# Design review: a minibinder against a halobacterial hydrolase

An aspartate with an arginine close by on either side marks this site on a putative metal-dependent hydrolase from Halobacteria. Beyond that charged cluster lie loops and a short helix bearing alanine, leucine, proline and glycine.

Target sequence: MRDLTHQIETEMQTYPGDPAVTVSSATTVEADGAAVERVELGSHTGTHVDAPAHVIPDGRTLDTFELDAFAFDAVRVDCRALGAREAIPAALVPTGTDADCVVFDTGWADHWGTPRYRDHPYLSPEAGEACAEAGVAVATDTLSPDPTPPADADESDDAGDTTDAPVHEAVLGAGQLIVENLTGLGGLRRFELRALPLALAGDGAPVRAAAVESSATDSVGSR

Starting binder, 64 residues with three helices: SDAANAGASPAEREELETALRDHYALYLFDEMSAEEKEAFIDNIATDLISMGKWRKWLDIYLNE

The predicted pose of the binder on its target:
Amino acid sequence: MRDLTHQIETEMQTYPGDPAVTVSSATTVEADGAAVERVELGSHTGTHVDAPAHVIPDGRTLDTFELDAFAFDAVRVDCRALGAREAIPAALVPTGTDADCVVFDTGWADHWGTPRYRDHPYLSPEAGEACAEAGVAVATDTLSPDPTPPADADESDDAGDTTDAPVHEAVLGAGQLIVENLTGLGGLRRFELRALPLALAGDGAPVRAAAVESSATDSVGSR
Amino acid sequence: SDAANAGASPAEREELETALRDHYALYLFDEMSAEEKEAFIDNIATDLISMGKWRKWLDIYLNE
């Protein structure tokens, strides 16, 4: 099993305008006989899953999905040749596969925690439509499958919303899930992506993302 | 087509397509006919060449 998750920590990188992350001691072993931390974070913090409710008016919330919906039969698409703010074309979408999730590996996870991370490659609107038509979930190692505002964006706004998010609209509008801020994707091909959210009844939640590779449990072997 | 090769020679395109087949073959074969697989590989190669990205893609793949 491979860990695909960014560490949760105080002042970690967030999507512009999203709630700040804090992790603080509530009690300690030294003073109180048991350690407890208080964790404050937005529902789209770090490695997380988006439900349709994130951008679709009256869209499905996370709690309406069965738990098995968060264990994906995933294929990795190698997008590491793309540079800053370049669009992933529709031709890269494997529309003839029986996978239920397409994972776009841009290599941008290497920029996590830096301003450059916002300058990630993104899915073209046509690639988003191809995913929606294929009925697949989308996963990326970026802040978003759509462009993220550049570093000079105003942080004081409720800027968690992107005003131009065609891939979110297409994929979530088709009733599919999106997983964002993956890491450690190198060398993966076909795998089970396990991205089980916190049991929140809302628009999204942090996950512990993991890859499981096994030819013994391969869908080809099971028929 | 030769027109689709405007950033790569026919030999360079074949090298790229061979690497693309190797990379994708293990997870595409369940649902796709041989014809569908070749069309998918042809489309990727065409796009990578037209974007000027095919050599970088190949270098990353061969060094992984």
């Amino acid at each position: 099993m491979r860990d695909l998750t960014h560490q949760i920590e105080t002042e970690m990188q967030t999507y512009p305008g999203d709630p700040a992350v804090t992790v603080s001691s509530a009690t300690t072993v030294e003073a109180d006989g048991a350690a407890v931390e208080r964790v404050e974070l937005g529902s789209h913090t770090g490695t997380h899953v988006d439900a349709p409710a994130h951008v679709i008016p009256d869209g499905r919330t996370l709690d309406t999905f069965e738990l098995d919906a968060f264990a994906f039969d995933a294929v990795r698409v190698d997008c590491r040749a793309l540079g800053a703010r370049e669009a992933i074309p529709a031709a890269l979408v494997p529309t003839g596969t029986d996978a239920d999730c397409v994972v776009f590996d841009t290599g941008w996870a290497d920029h996590w925690g830096t301003p450059r991370y916002r300058d990630h490659p993104y899915l073209s609107p046509e690639a988003g439509e191809a995913c929606a038509e294929a009925g697949v979930a989308v996963a990326t190692d970026t802040l978003s499958p759509d462009p993220t505002p550049p570093a000079d964006a105003d942080e004081s706004d409720d800027a968690g919303d992107t005003t131009d998010a065609p891939v979110h609209e297409a994929v979530l509008g088709a009733g599919q899930l999106i997983v964002e801020n993956l890491t450690g994707l190198g060398g993966l091909r076909r795998f089970e992506l396990r991205a089980l959210p916190l049991a929140l009844a809302g628009d999204g939640a942090p996950v512990r993302a993991a890859a499981v590779e096994s030819s013994a449990t391969d869908s080809v072997g099971s028929r | 087509s030769d027109a689709a090769n405007a950033g790569a020679s026919p030999a360079e395109r074949e090298e790229l397509e061979t690497a693309l087949r190797d990379h994708y073959a293990l997870y595409l074969f369940d649902e796709m006919s041989a014809e569908e697989k070749e069309a998918f590989i042809d489309n990727i190669a065409t796009d990578l060449i037209s974007m000027g990205k095919w050599r970088k893609w190949l270098d990353i793949y061969l060094n992984e």

Every structure here is predicted, and every effect reflects a computed assessment of the interface, not a measurement. Each candidate makes one change to the incumbent, the best design so far.

## The helices and the surface from Arg76 to Leu92, with Arg189

The first candidate changes binder Asp22 to Met, where the aspartate only grazes target Arg189. It ranks far worse than the starting design and yields no reliable bound structure. The loss of a negative charge near the arginine may matter more than the light contact suggests.

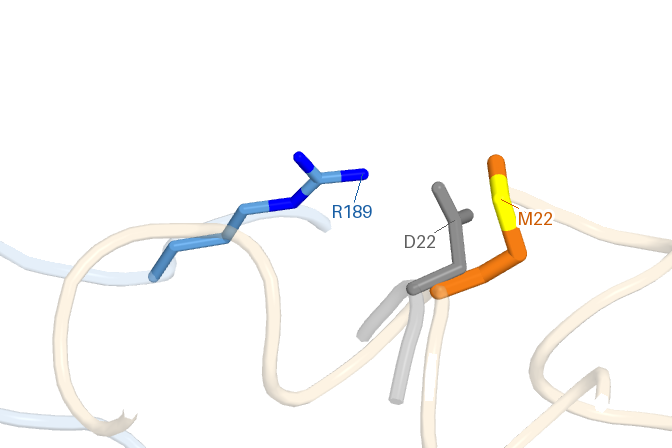
Asp22 to Met is overlaid on the incumbent's pose near target Arg189, with the old side chain gray, the new one orange and target residues blue. In every panel, a dashed line is a polar contact in that particular model; some don't hold up in repeat predictions, and the text doesn't count them.

In the second helix, binder Asn43, which brushes target Ala91, becomes His. The ranking is essentially unchanged, and the incumbent stays. Histidine makes similarly faint contact, so the position is probably peripheral. Added contacts elsewhere, from binder Met51 to target Leu82 and binder Trp57 to target Asp78, bring no net benefit.

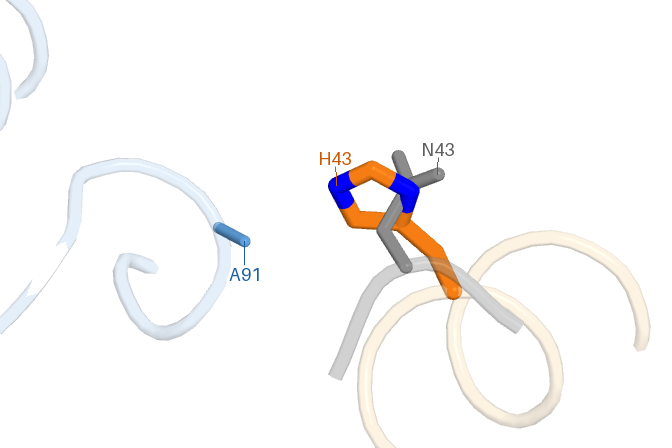
Asn43 to His is shown beside target Ala91.

Binder Trp57 to Met replaces a third-helix residue that hydrogen bonds to the backbone of target Asp78 and rests against Ala81. Computed binding goes down, and the binder's placement becomes uncertain. Methionine has neither the indole NH nor the broad ring, which likely explains the loss.

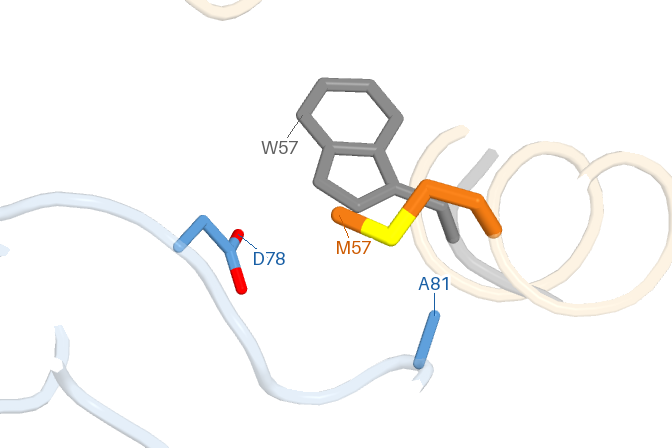
Trp57 to Met appears with target Asp78 and Ala81.

Binder Tyr24, in light contact with target Arg76, Val77, Asp78 and Leu92, changes to Asp. The predicted effect is strongly negative, with no dependable pose to inspect. Plausibly the ring fills space that a short carboxylate cannot, and repulsion from Asp78 could add to the cost.

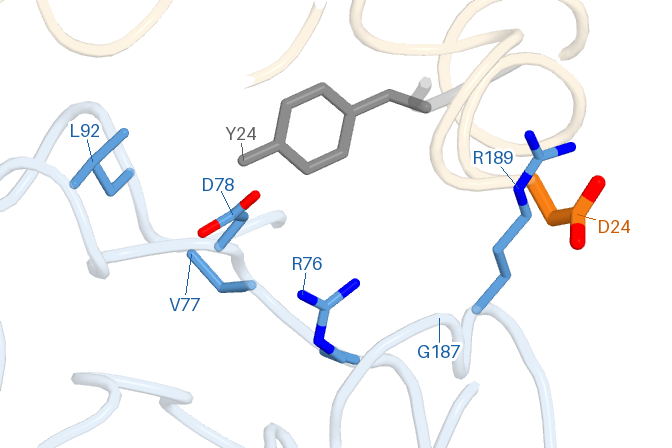
Tyr24 to Asp is overlaid on the incumbent's pose among target Arg76, Val77, Asp78 and Leu92.

## The binder loop opposite Gly96 and Asp98

Binder Glu31 to Tyr removes a negative charge that sits near another on target Asp98. Computed binding holds level, and the change is not kept. The tyrosine hydrogen bonds to the backbone of target Gly96 and Thr97 and lies against both and Asp98. Elsewhere, binder His23 gains contact with target Arg76 and Arg189, and binder Trp57 with target Asp78. These contacts do not explain why the ranking stands still.

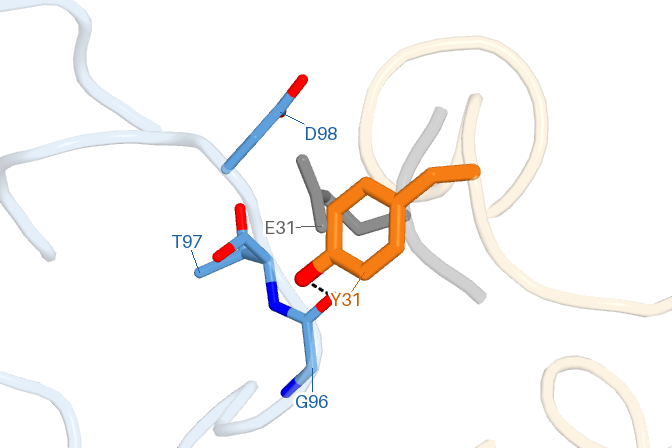
Glu31 to Tyr is shown with target Gly96, Thr97 and Asp98.

Its neighbour, binder Met32, leans on target Gly96 and also changes to Tyr. This candidate ranks about even with the incumbent. Tyrosine keeps the contact and adds hydrogen bonds to the backbone of target Thr95 and Gly96, which may merely replace bonds to water.

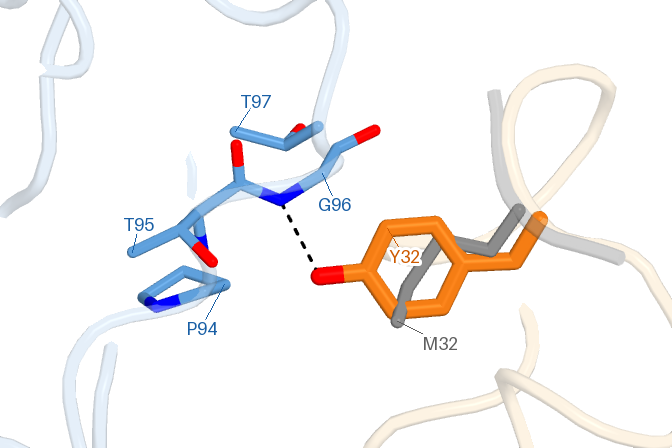
Met32 to Tyr appears beside the target stretch from Pro94 to Thr97.

Binder Met32 to Asp puts a short, charged side chain at that same contact with target Gly96. The predicted effect is neutral, so methionine stays. Aspartate makes no consistent contact with the target, while binder Trp57 picks up target Asp78. Since neither adding nor removing contacts here moves the ranking, this side chain seems to contribute little.

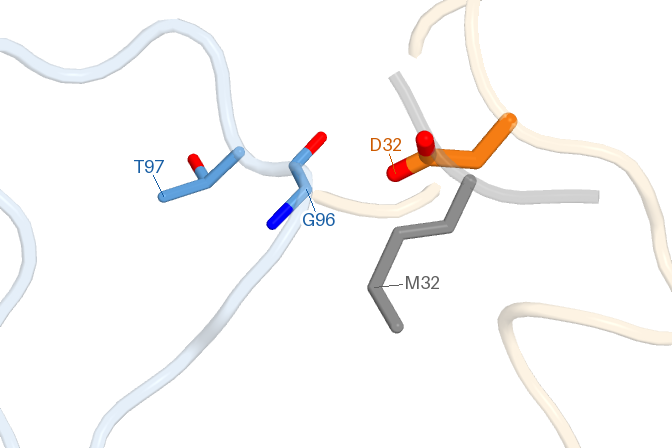
Met32 to Asp is shown near target Gly96 and Thr97.

## The helical faces opposite Val77, Glu86 and Pro89

Binder Tyr24 to Arg places a long cation where the ring skims target Arg76, Val77, Asp78 and Leu92. It underperforms by a wide margin in silico, and no trustworthy complex emerges. Target Arg76 and Arg189 might repel it, but with both charges faring poorly, loss of the ring is the simpler inference.

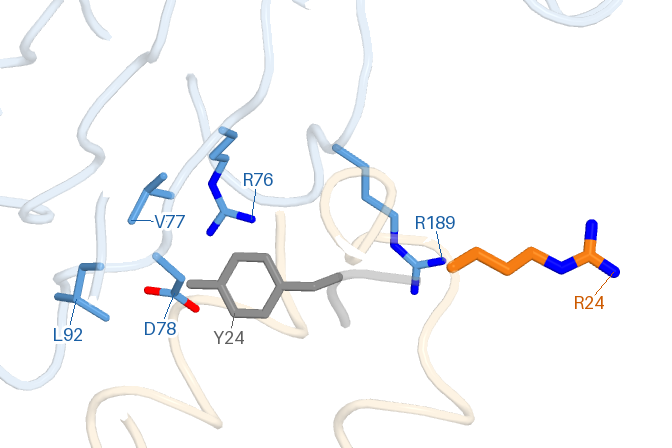
Tyr24 to Arg is overlaid on the incumbent's pose with target Arg76, Val77, Asp78, Leu92 and Arg189.

Binder Met51, in the second helix, sits against target Pro89 and changes to Tyr. The candidate ranks worse, and its docking is unresolved. A rigid ring probably fits the proline's surroundings less well than a flexible methionine.

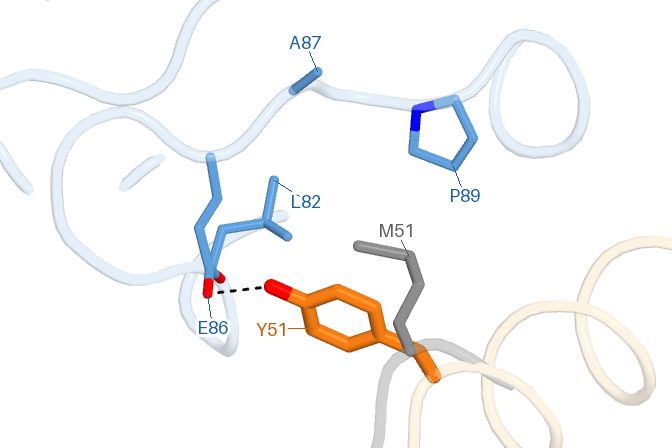
Met51 to Tyr appears among target Leu82, Glu86, Ala87 and Pro89.

Binder Lys53 to Glu reverses the charge of a residue that forms a salt bridge with target Glu86 and lies along Ala81 and Leu82. Computed binding goes down sharply. The new contacts cannot be read with confidence, but turning an attraction to Glu86 into a repulsion is the likely cause.

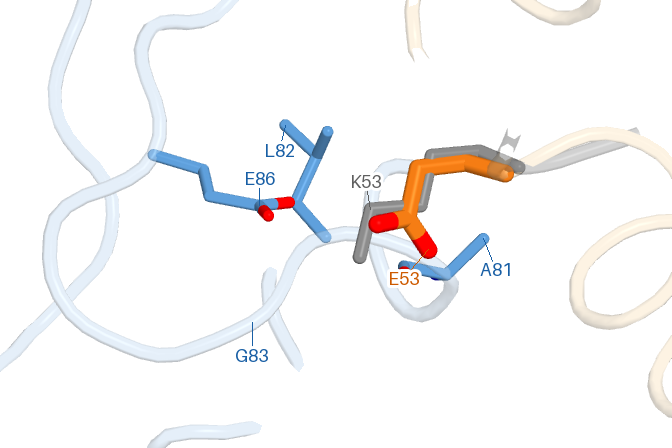
Lys53 to Glu is shown with target Ala81, Leu82, Gly83 and Glu86.

Binder Met51 to Val shortens the side chain that meets target Pro89. The predicted effect is negative, again without a settled pose. Valine may fall short of the proline, and it suits helices less well. Taken with the tyrosine result, this suggests that methionine's reach and flexibility both matter.

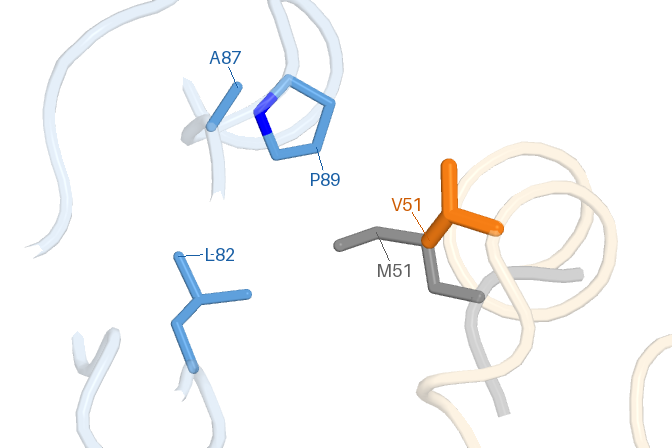
Met51 to Val appears beside target Leu82, Ala87 and Pro89.

Binder Tyr24 to Asn brings a neutral amide to the ring's loose contacts with target Arg76, Val77, Asp78 and Leu92. It ranks far worse than the incumbent, still the starting design, and cannot be placed reliably. Charge alone therefore cannot account for the results here. The tyrosine may support the interface, the binder's own fold, or both.

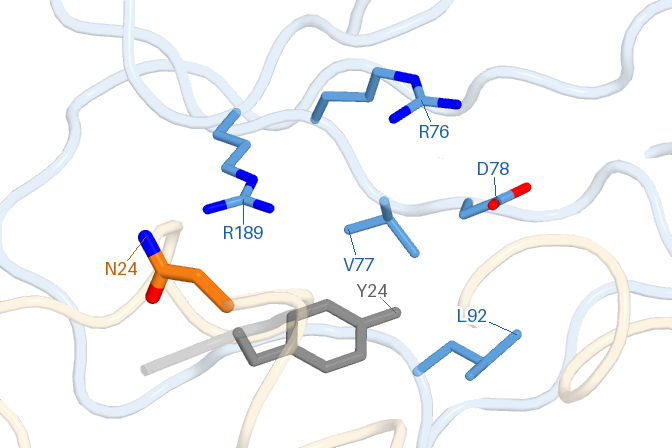
Tyr24 to Asn is overlaid on the incumbent's pose near target Arg76, Val77, Asp78 and Leu92.

## The loop just after the first helix

Binder Phe29 to Ser exchanges a loop residue that has no lasting contact with the target. Computed binding goes up markedly, and this candidate becomes the incumbent. The backbone of Ser29 hydrogen bonds to that of target Gly96. Binder His23 now meets target Val77 and bonds to the backbone of Asp78, while binder Tyr24 bonds to the backbone of target Leu92. A smaller, polar residue perhaps lets the loop and first helix settle more closely onto the target.

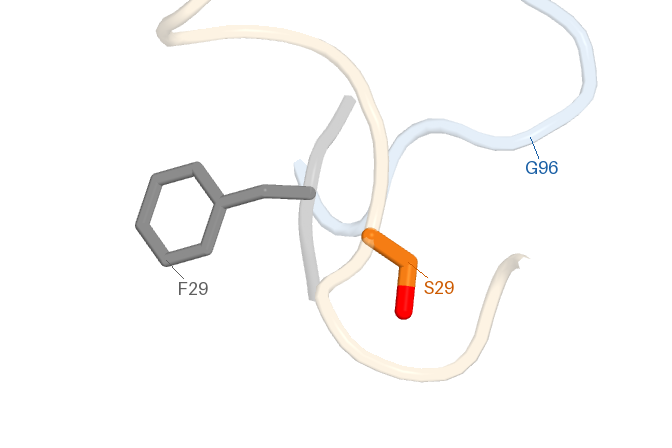
Phe29 to Ser is shown at target Gly96, with the two binders superimposed.

## The helical contacts at Arg80 and Leu92

With Ser29 in place, binder Ile60, which rests on target Arg80, changes to Leu. The candidate outperforms the incumbent in silico and replaces it. Leucine keeps the contact and adds a backbone hydrogen bond with Arg80. Its branch point lies farther from the main chain, which suits a helix and may allow a closer approach.

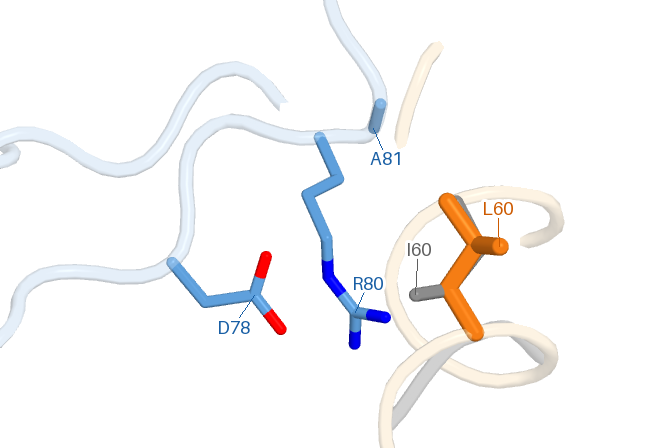
Ile60 to Leu appears with target Asp78, Arg80 and Ala81.

On the design carrying Ser29 and Leu60, binder Ile44 to Ala trims a side chain that now only skirts target Ala91 and Leu92. The predicted effect is positive, and the change is kept. Alanine touches the same residues just as lightly, but binder Phe40 and Leu48 gain contact with target Leu92, while binder Glu64 loses contact with target Gly186. Removing bulk seems to let the neighbouring side chains close around the leucine.

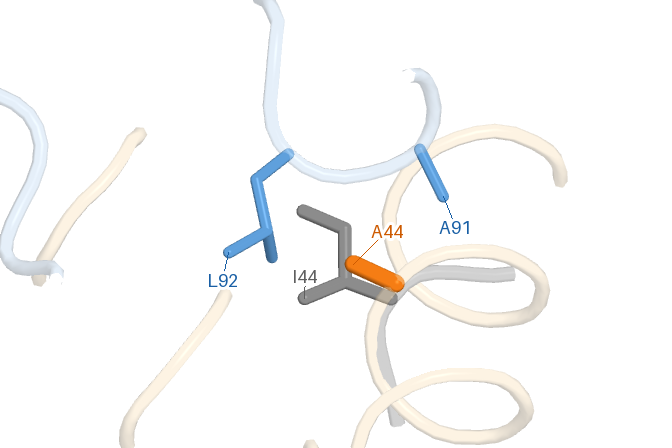
Ile44 to Ala is shown beside target Ala91 and Leu92.

## The interface as a whole

The best design overall combines Phe29 to Ser, Ile60 to Leu and Ile44 to Ala. It ranks far better than the start, and its interface is predicted with confidence.

Final sequence: SDAANAGASPAEREELETALRDHYALYLSDEMSAEEKEAFIDNAATDLISMGKWRKWLDLYLNE

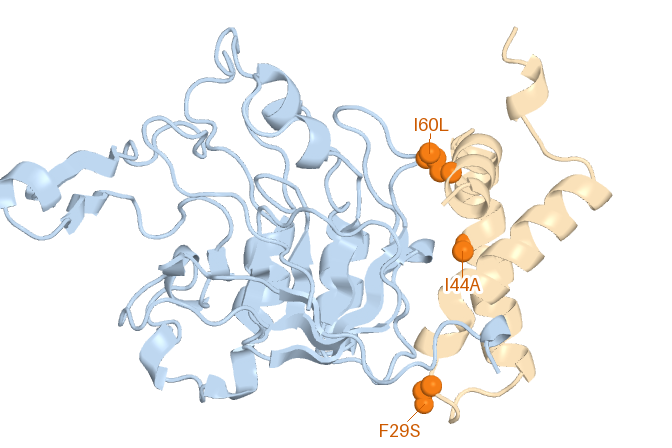
The final complex shows the target in pale blue and the binder in pale orange, with side chains that differ from the start as orange spheres.

The predictions favor a binder that hydrogen bonds to this target's exposed backbone. Binder Tyr24 does so at target Leu92 and binder Trp57 at target Asp78, and both positions appear to need an aromatic ring carrying a donor. Binder His23 and Tyr27 join this network around target Arg76 and Arg189, though no candidate tests them.

They also favor complementary charges: a cation at binder position 53 for target Glu86, and an acid at binder position 22, which forms a salt bridge with target Arg189 in the final model. Binder Glu64 pairs with target Arg76 and Arg80 but is likewise untested.

For shape, the preferred binder residues are a flexible methionine at 51, leucine at 60, a small polar residue at 29 and a small nonpolar one at 44. The changes tried at 31, 32 and 43 make little difference, even when they add contacts. The predictions argue against bulk at 29 or 44, tyrosine or valine at 51, removing the charge at 22, reversing it at 53, and giving up the rings at 24 and 57.